The target is UPF0102 protein A2243_00370, from unclassified Candidatus Omnitrophota.

Target sequence: MTFQRKKLGKEGEEAAVKFLVSNGYKIIKKNFRNYLGEIDIIAEDKDTICFVEVKTRSSDQYDSPFEAVSPKKQVKITRVAVSYLQSIDKMEAKARFDVIGIDYEKEGKERISIVKDAFEAQY

Starting nanobody, numbered sequentially: QVQLQESGGGLVEAGGSLRLSCLGSGLTSSLFLVGWFRQAPGKEREFVASILLYLPGTNYADSVKGRFTISRDNAKNTVYLQMSSLKPEDTAVYYCAGADLSDNVVWGQGTQVTVSS

Structure prediction before any mutation:
Amino acid sequence: MTFQRKKLGKEGEEAAVKFLVSNGYKIIKKNFRNYLGEIDIIAEDKDTICFVEVKTRSSDQYDSPFEAVSPKKQVKITRVAVSYLQSIDKMEAKARFDVIGIDYEKEGKERISIVKDAFEAQY
Amino acid sequence: QVQLQESGGGLVEAGGSLRLSCLGSGLTSSLFLVGWFRQAPGKEREFVASILLYLPGTNYADSVKGRFTISRDNAKNTVYLQMSSLKPEDTAVYYCAGADLSDNVVWGQGTQVTVSS
């Protein structure tokens, strides 16, 4: 089965941000982009900087947060994350990669889940 | 202009331990990855271990897993290779190397490790 990743829309971003805040995260940046690529959300969970990938699924799609971040995407996200940490001079910061999954149900309701520490840095 | 300097090599008996150091100077904050490589006489240079800077992450060659540990001390701009349970087959010149996000690589000069039986 081939997994297809969906680009984050405005509604998905807002839902993910609300979910993160309700779970005690502080949002640092949204849609962080540079010459290496992009990260959907950068947030802080207590003393840890979290690089968050948001995955969405509609009723006619087969996608899960756990299966949606390919090894190739993980390498790209890792490089963007390093570039961010370099830009703020934070070699000592605790950091991890989290994945939010958003499942849109037919009545317009959404189910949101998070996998903390969903993958290790890839290089 | 980043420079790397290895130290800590020497002669050690089989079964012994040794810690190598890779000291960085210059624009070391530009590196994202540091690795150890080794080259025995008459053989090609081979990967030993690597560590990410700024993020957690390490990799090891199968031949050294469980015996070698790579670590870093950011305050000293130093990456270490702790070698344990050394074998004569570990005899080689050990090199550290650093890479930046543009995949430019800088190498140290190497340090000799000799494991006697």
């Amino acid at each position: 089965m081939t997994f297809q990743r969906k680009k984050l829309g405005k509604e998905g971003e807002e839902a993910a941000v609300k979910f993160l805040v309700s779970n005690g995260y502080k949002i640092i940046k949204k849609n962080f982009r540079n010459y290496l690529g992009e990260i959907d959300i950068i947030a802080e969970d207590k003393d840890t900087i979290c690089f968050v990938e948001v995955k969405t699924r509609s009723s006619d799609q087969y996608d899960s947060p756990f299966e949606a971040v390919s090894p190739k995407k993980q390498v790209k996200i890792t490089r963007v994350a390093v570039s961010y940490l370099q830009s703020i001079d934070k070699m000592e910061a605790k950091a991890r990669f989290d994945v939010i999954g958003i499942d849109y149900e037919k009545e317009g309701k959404e189910r949101i889940s998070i996998v903390k520490d969903a993958f290790e840095a890839q290089y | 202009q980043v420079q790397l300097q290895e130290s800590g090599g020497g002669l050690v008996e089989a079964g012994g331990s040794l810690r190598l150091s890779c000291l960085g100077s210059g624009l070391t904050s530009s590196l994202f990855l540091v690795g150890w490589f080794r080259q025995a006489p008459g053989k090609e240079r081979e990967f030993v271990a690597s560590i990410l800077l700024y993020l957690p992450g390490t990799n090891y060659a199968d031949s050294v897993k469980g015996r070698f540990t790579i670590s870093r001390d950011n305050a000293k701009n130093t990456v270490y290779l702790q070698m344990s349970s050394l074998k004569p087959e570990d005899t080689a010149v050990y090199y550290c190397a650093g890479a930046d996000l543009s995949d430019n690589v800088v190498w140290g000069q190497g340090t000799q490790v000799t494991v006697s039986s």

All structures and binding outcomes here come from computation, not from experiment.

The first step applies Ile51→Leu/Tyr54→Asn/Pro56→Met to the starting nanobody, the initial reference, and is predicted to weaken binding greatly. Tyr54, in CDR2, originally lies against target Val82, Leu85, Gln86, Lys90 and Met91, whereas Ile51 and Pro56 only graze the target. The variant cannot be placed reliably. Loss of the large ring is a likely cause, although the three mutations are not separated.

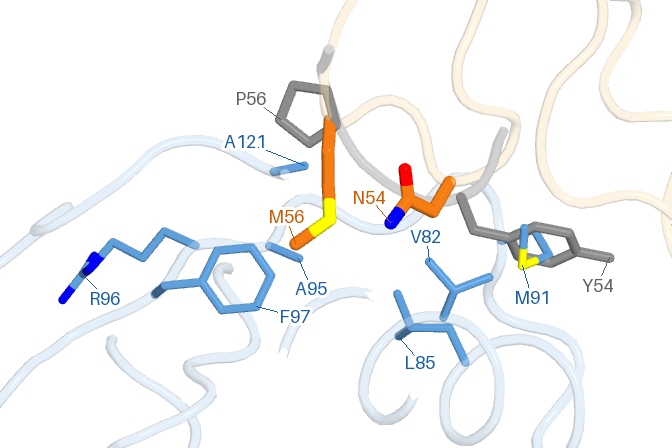
Tyr54→Asn/Pro56→Met near target Val82, Leu85 and Ala121, with old side chains gray, new ones orange and target residues blue. These views use one predicted model apiece and draw its polar contacts as dashes; only those that persist from model to model count as bonds in the text.

Ser29→Met, in CDR1, ranks about the same and is not kept. The hydrogen bond to target Gln86 survives because it uses the binder's backbone. Methionine adds contact with target Met91, without evident benefit.

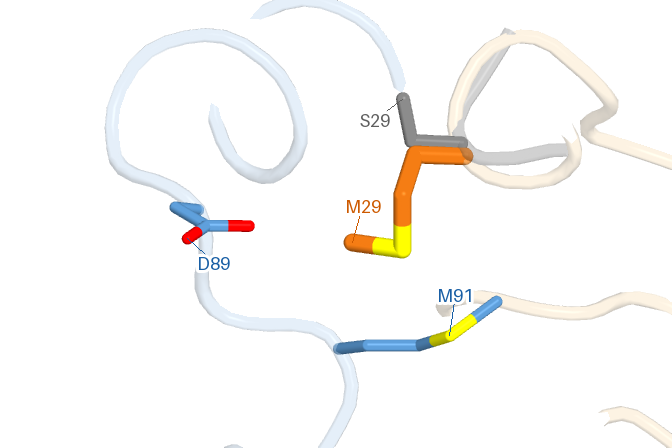
Ser29→Met near target Asp89 and Met91.

Leu101→Glu, in CDR3, is expected to reduce affinity sharply. Leucine nestles among target Leu36, Arg79, Val82 and Ser83, and its backbone hydrogen-bonds to Arg79. Glutamate yields no dependable complex, suggesting that this largely nonpolar site accepts a carboxylate poorly, even beside an arginine.

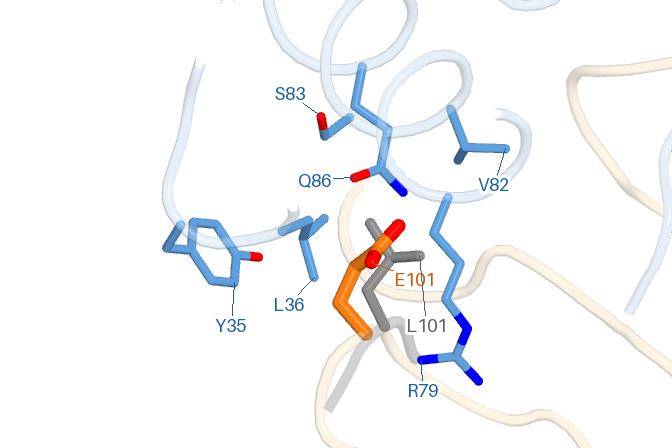
Leu101→Glu overlaid on the reference pose, near target Leu36, Arg79 and Val82.

Tyr54→His/Asp103→Tyr ranks worse. Histidine retains most of the old ring's neighbors but loses target Lys90, while Tyr103 replaces a salt bridge to target Arg79 with simple packing. Either loss could account for the decline.

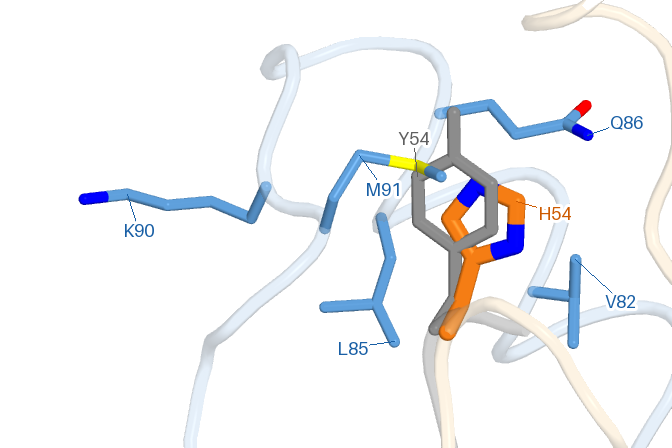
Tyr54→His near target Val82, Leu85, Lys90 and Met91.

Leu31→Val/Leu33→Ala is predicted to diminish binding greatly. In the reference, the Leu31 backbone hydrogen-bonds to target Gln86, and Leu33 rests against target Tyr123. Shortening both CDR1 side chains leaves the binding mode uncertain, perhaps by removing support for the loop or for Tyr123.

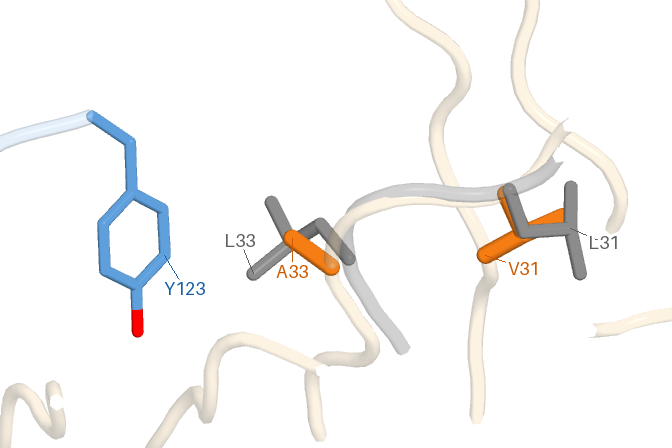
Leu31→Val/Leu33→Ala with target Tyr123.

Ser30→Thr/Leu52→Tyr/Gly57→Ser is expected to hurt severely. Beforehand, Ser30 skims target Gln86, while Leu52 and, more lightly, Gly57 meet target Tyr123. Larger residues may crowd that tyrosine, but there is no trustworthy model of the variant to show it.

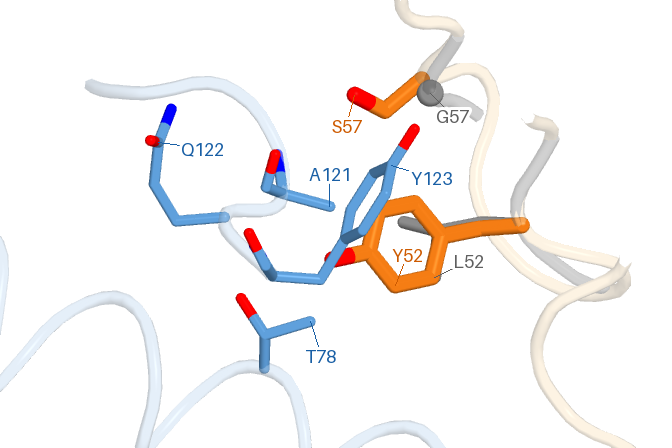
Leu52→Tyr/Gly57→Ser overlaid on the reference pose, near target Thr78 and Tyr123.

Leu52→Gly/Ser102→Asp is predicted to strengthen binding and becomes the reference. Position 52 gives up most of its contact with target Tyr123, and binder Ser50 and Asn59 lose their hydrogen bonds to that residue. In exchange, binder Phe32 settles against target Arg79, Val82 and Tyr123, and Asp102 gains a hydrogen bond to target Tyr35. Removing bulk may let the interface reseat, though this step alone cannot divide the credit.

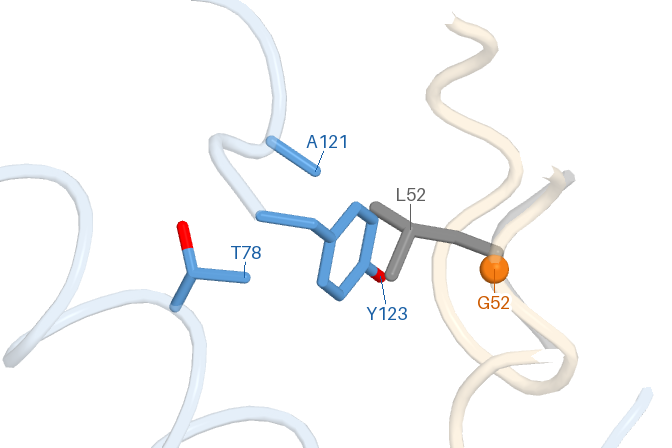
Leu52→Gly near target Thr78, Ala121 and Tyr123.

Ala99→Lys ranks worse than this new reference. Alanine makes no lasting contact, whereas lysine brings a positive charge near target Arg79, and binder Phe32 loses contact with that arginine. Charge repulsion is a plausible explanation.

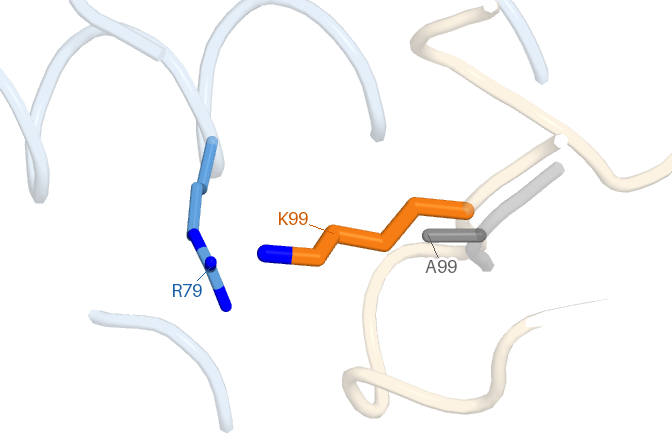
Ala99→Lys near target Arg79.

Leu27→Tyr/Leu101→Ser is expected to reduce affinity greatly. Leu27 has no regular partner on the target, so suspicion falls on Ser101, too small and polar to replace leucine between target Leu36 and Val82. The variant has no reliable placement, however, and Tyr27 may contribute.

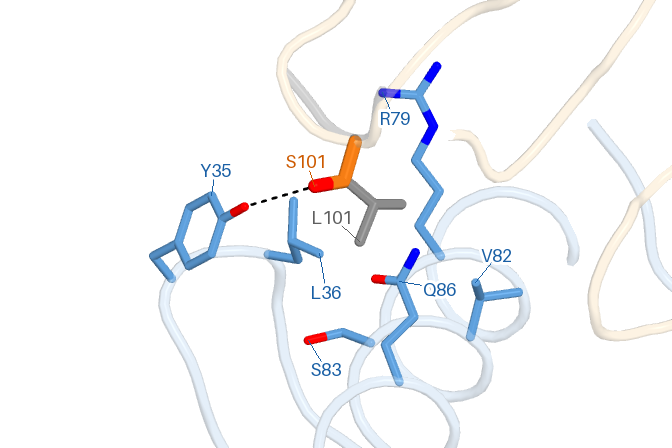
Leu101→Ser near target Leu36, Arg79 and Val82.

With Leu101→Lys, binding is predicted to weaken drastically. No convincing complex forms in the model. Lysine would put a positive charge beside target Arg79, but since glutamate also fares badly, the simpler inference is that the site needs leucine's nonpolar packing.

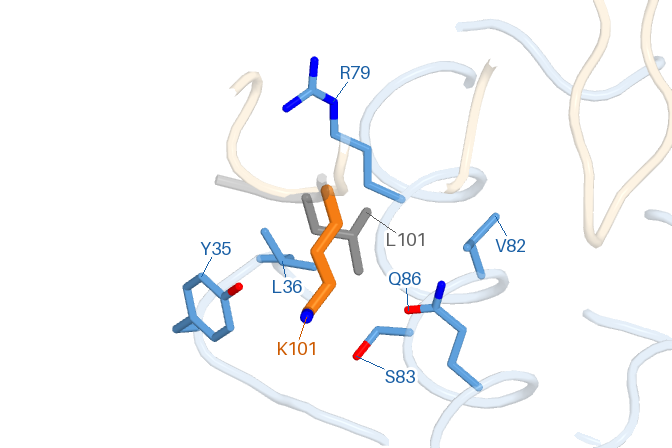
Leu101→Lys near target Leu36, Arg79 and Ser83.

Thr28→Tyr is expected to enhance affinity and is carried into the reference. Both residues contact target Met91 from CDR1, so no new partner explains the gain. A broad aromatic face may cover the methionine side chain better than threonine can.

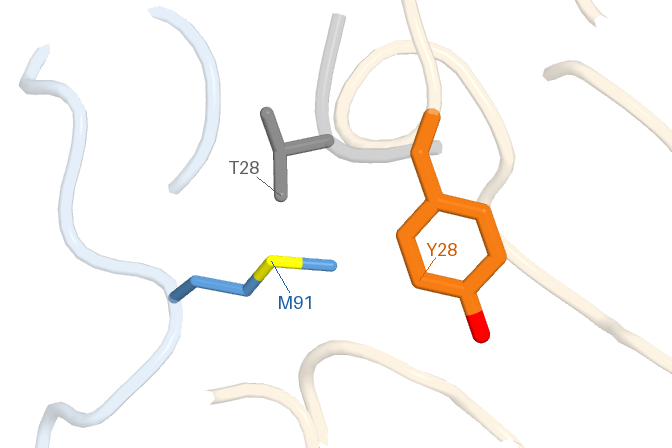
Thr28→Tyr beside target Met91.

Gly57→Arg ranks far worse. Glycine sits at the fringe of target Ala121 and Tyr123, and with arginine the complex can no longer be modelled with confidence. This CDR2 position may lack room for a side chain, or need a backbone shape that favors glycine.

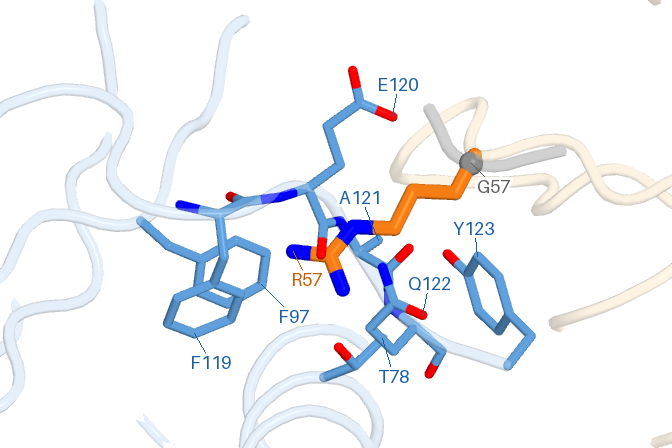
Gly57→Arg overlaid on the reference pose, near target Phe97, Ala121 and Tyr123.

Tyr28→Trp/Ser29→Tyr/Leu101→Phe is predicted to diminish binding. Trp28 still meets target Met91, but Tyr29 loses the contact that serine now makes there. Phe101 keeps leucine's neighbors without its backbone hydrogen bond to target Arg79, and binder Phe32 also parts from Arg79. Any of these losses could matter.

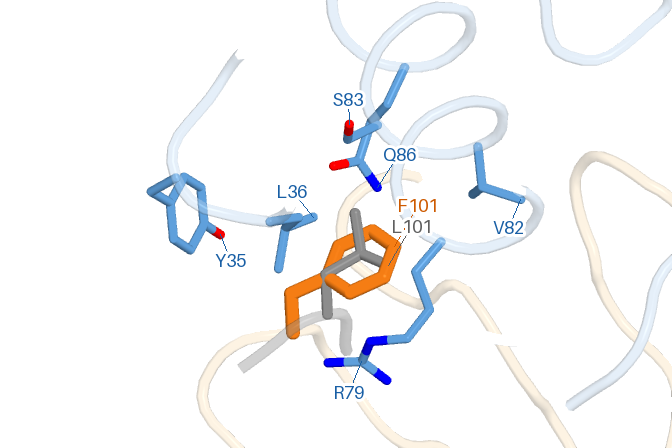
Leu101→Phe near target Leu36, Arg79 and Val82.

Pro56→Gly/Thr58→Lys/Ala99→Lys is expected to help, and all three mutations enter the reference. Gly56 forms a backbone hydrogen bond to target Tyr123 as binder Leu55 loses one. Lys58 has no consistent partner. Lys99 again approaches target Arg79, whose contact with binder Phe32 disappears. Because Lys99 alone ranks worse, the gain probably comes from the other mutations, perhaps through a backbone freed from proline's ring.

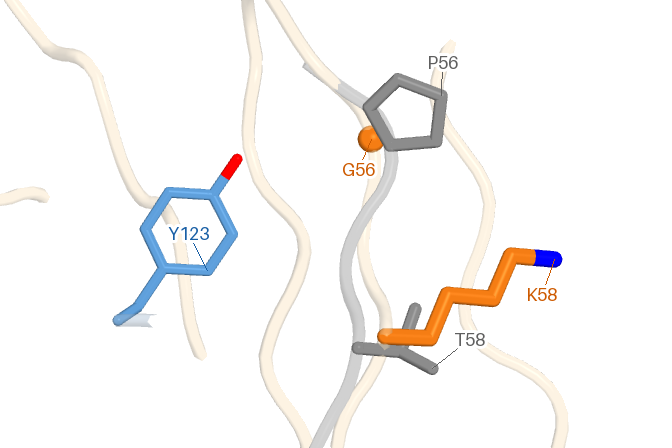
Pro56→Gly/Thr58→Lys with target Tyr123.

Tyr54→Trp/Leu101→Val/Asp103→Glu is predicted to weaken binding greatly. Each mutation preserves chemical class, yet together they alter the ring against target Leu85, the packing against Leu36 and the salt bridge to Arg79. No reliable arrangement emerges, suggesting that size or shape matters at one or more of these positions.

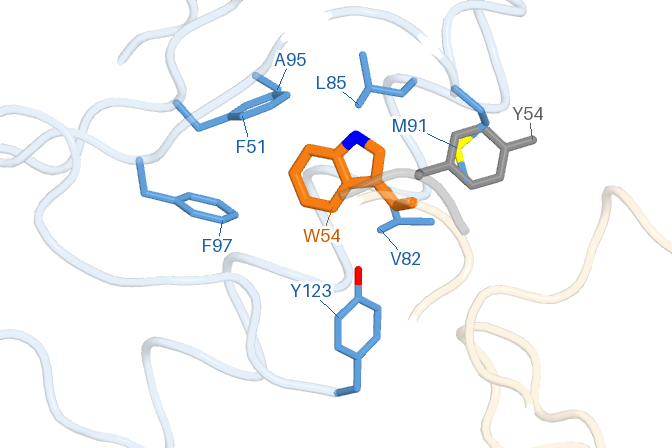
Tyr54→Trp near target Val82, Leu85 and Met91.

Leu31→Pro/Leu53→Ile/Asp103→Ile is expected to reduce affinity. Ile103 cannot form the salt bridge to target Arg79, Ile53 scarcely reaches target Met91, and Pro31 loses a marginal contact with target Gln86. Binder Tyr28 also leaves Met91, and Ser29 loses its bond to Gln86. A new hydrogen bond from framework Asn74 to target Glu92 apparently cannot compensate.

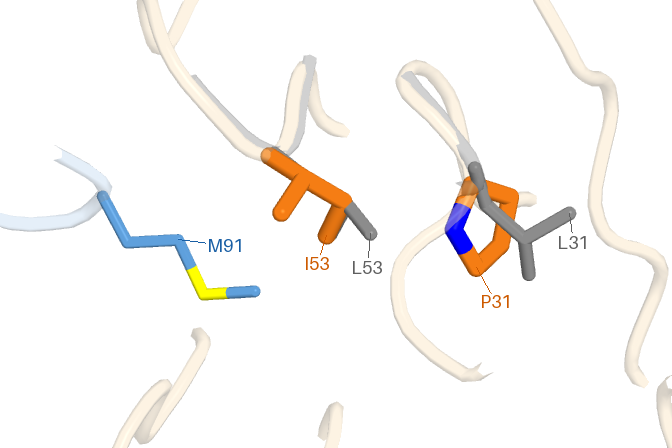
Leu31→Pro/Leu53→Ile with target Met91.

Leu101→Phe, now made alone, ranks worse. The ring contacts the same target residues as leucine, but the backbone hydrogen bond to Arg79 disappears again. Binder Phe32 loses target Val82, and binder Asp102 loses target Tyr35. The extra bulk probably shifts CDR3, so hydrophobicity alone seems insufficient.

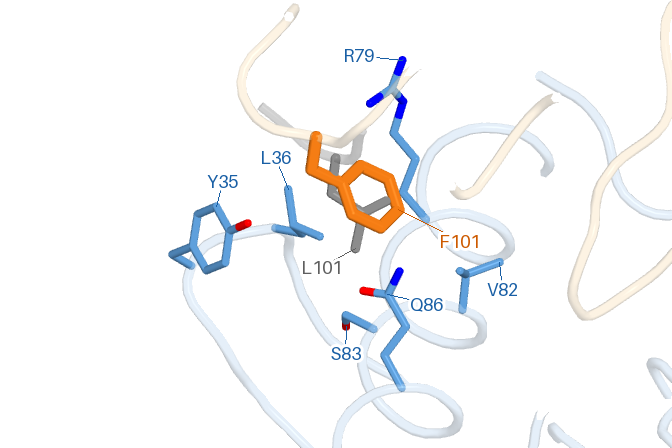
Leu101→Phe near target Tyr35, Arg79 and Val82.

Gly52→Leu restores the starting residue and is expected to hurt. Leucine again lies against target Tyr123, and hydrogen bonds return from binder Ser50 and Asn59 to Tyr123 and from Asn74 to target Glu92. However, binder Gly56 loses its bond to Tyr123, and Tyr28 separates from target Met91. This single reversal supports glycine at 52 and shows that added contacts need not mean a better fit.

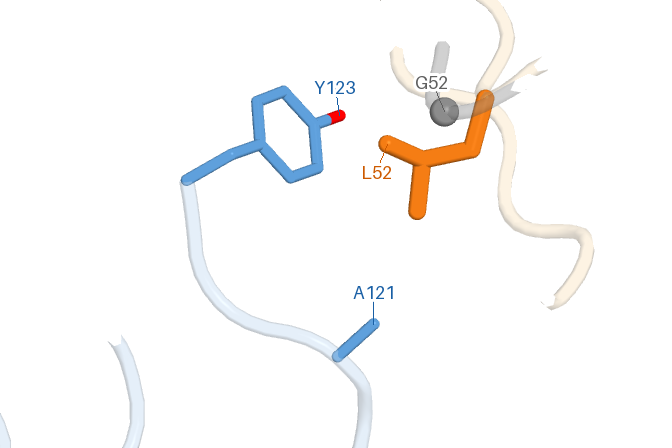
Gly52→Leu near target Ala121 and Tyr123.

Asp102→Leu leaves predicted binding essentially unchanged, and aspartate stays. Packing against target Tyr35 replaces the hydrogen bond to it, suggesting that the two interactions are comparable or that neither matters much.

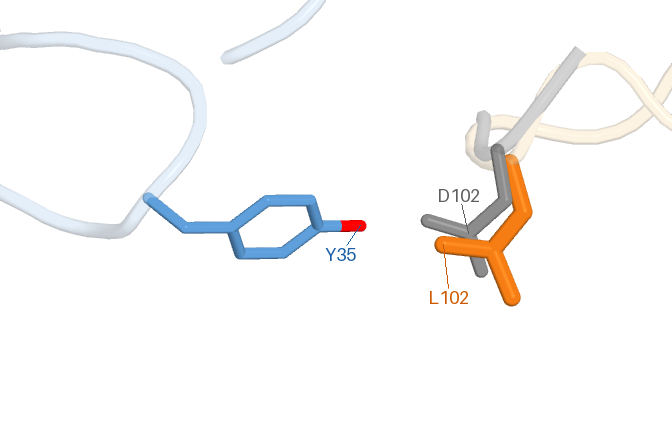
Asp102→Leu beside target Tyr35.

The best design carries Thr28→Tyr/Leu52→Gly/Pro56→Gly/Thr58→Lys/Ala99→Lys/Ser102→Asp. It ranks far better than the start, and its interface is predicted with confidence.

Final sequence: QVQLQESGGGLVEAGGSLRLSCLGSGLYSSLFLVGWFRQAPGKEREFVASIGLYLGGKNYADSVKGRFTISRDNAKNTVYLQMSSLKPEDTAVYYCAGKDLDDNVVWGQGTQVTVSS

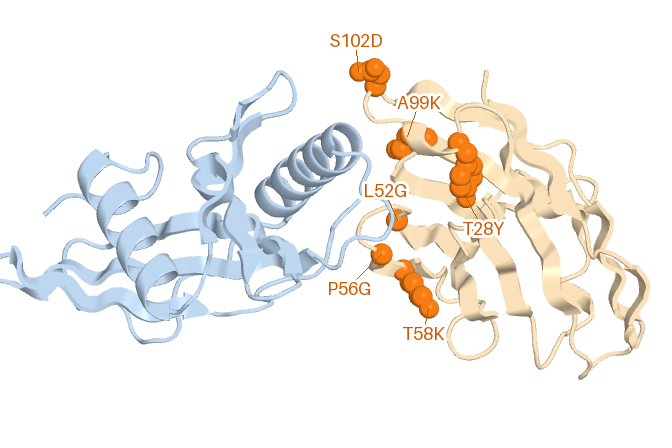
The final complex, with the target pale blue, the binder pale orange and side chains that differ from the start as orange spheres.

The predictions favor a binder that closely covers the target helix running through Arg79, Val82, Leu85 and Gln86. The clearest preference is for leucine at binder position 101, where either charge is very costly and phenylalanine also ranks worse. Binder Tyr54 and Leu55 supply aromatic and aliphatic cover for Val82 and Leu85, and Asp103 pairs with Arg79. The case for Tyr54 and Asp103 rests on combined mutations, and that for Leu55 on contacts alone.

Beside the helix, the predictions favor tyrosine at binder position 28 against target Met91, with CDR1 backbone hydrogen bonds to target Gln86 preserved. Around target Tyr123, binder Phe32 and Leu33 provide the packing, while CDR2 does best with glycine at 52, 57 and possibly 56. Binder positions 29 and 102 tolerate some variation. The changes to avoid are bulk at 52 or 57, charge or a larger side chain at 101, and new positive charge near target Arg79: Lys99 is present in the best design, but on its own it is predicted to weaken binding.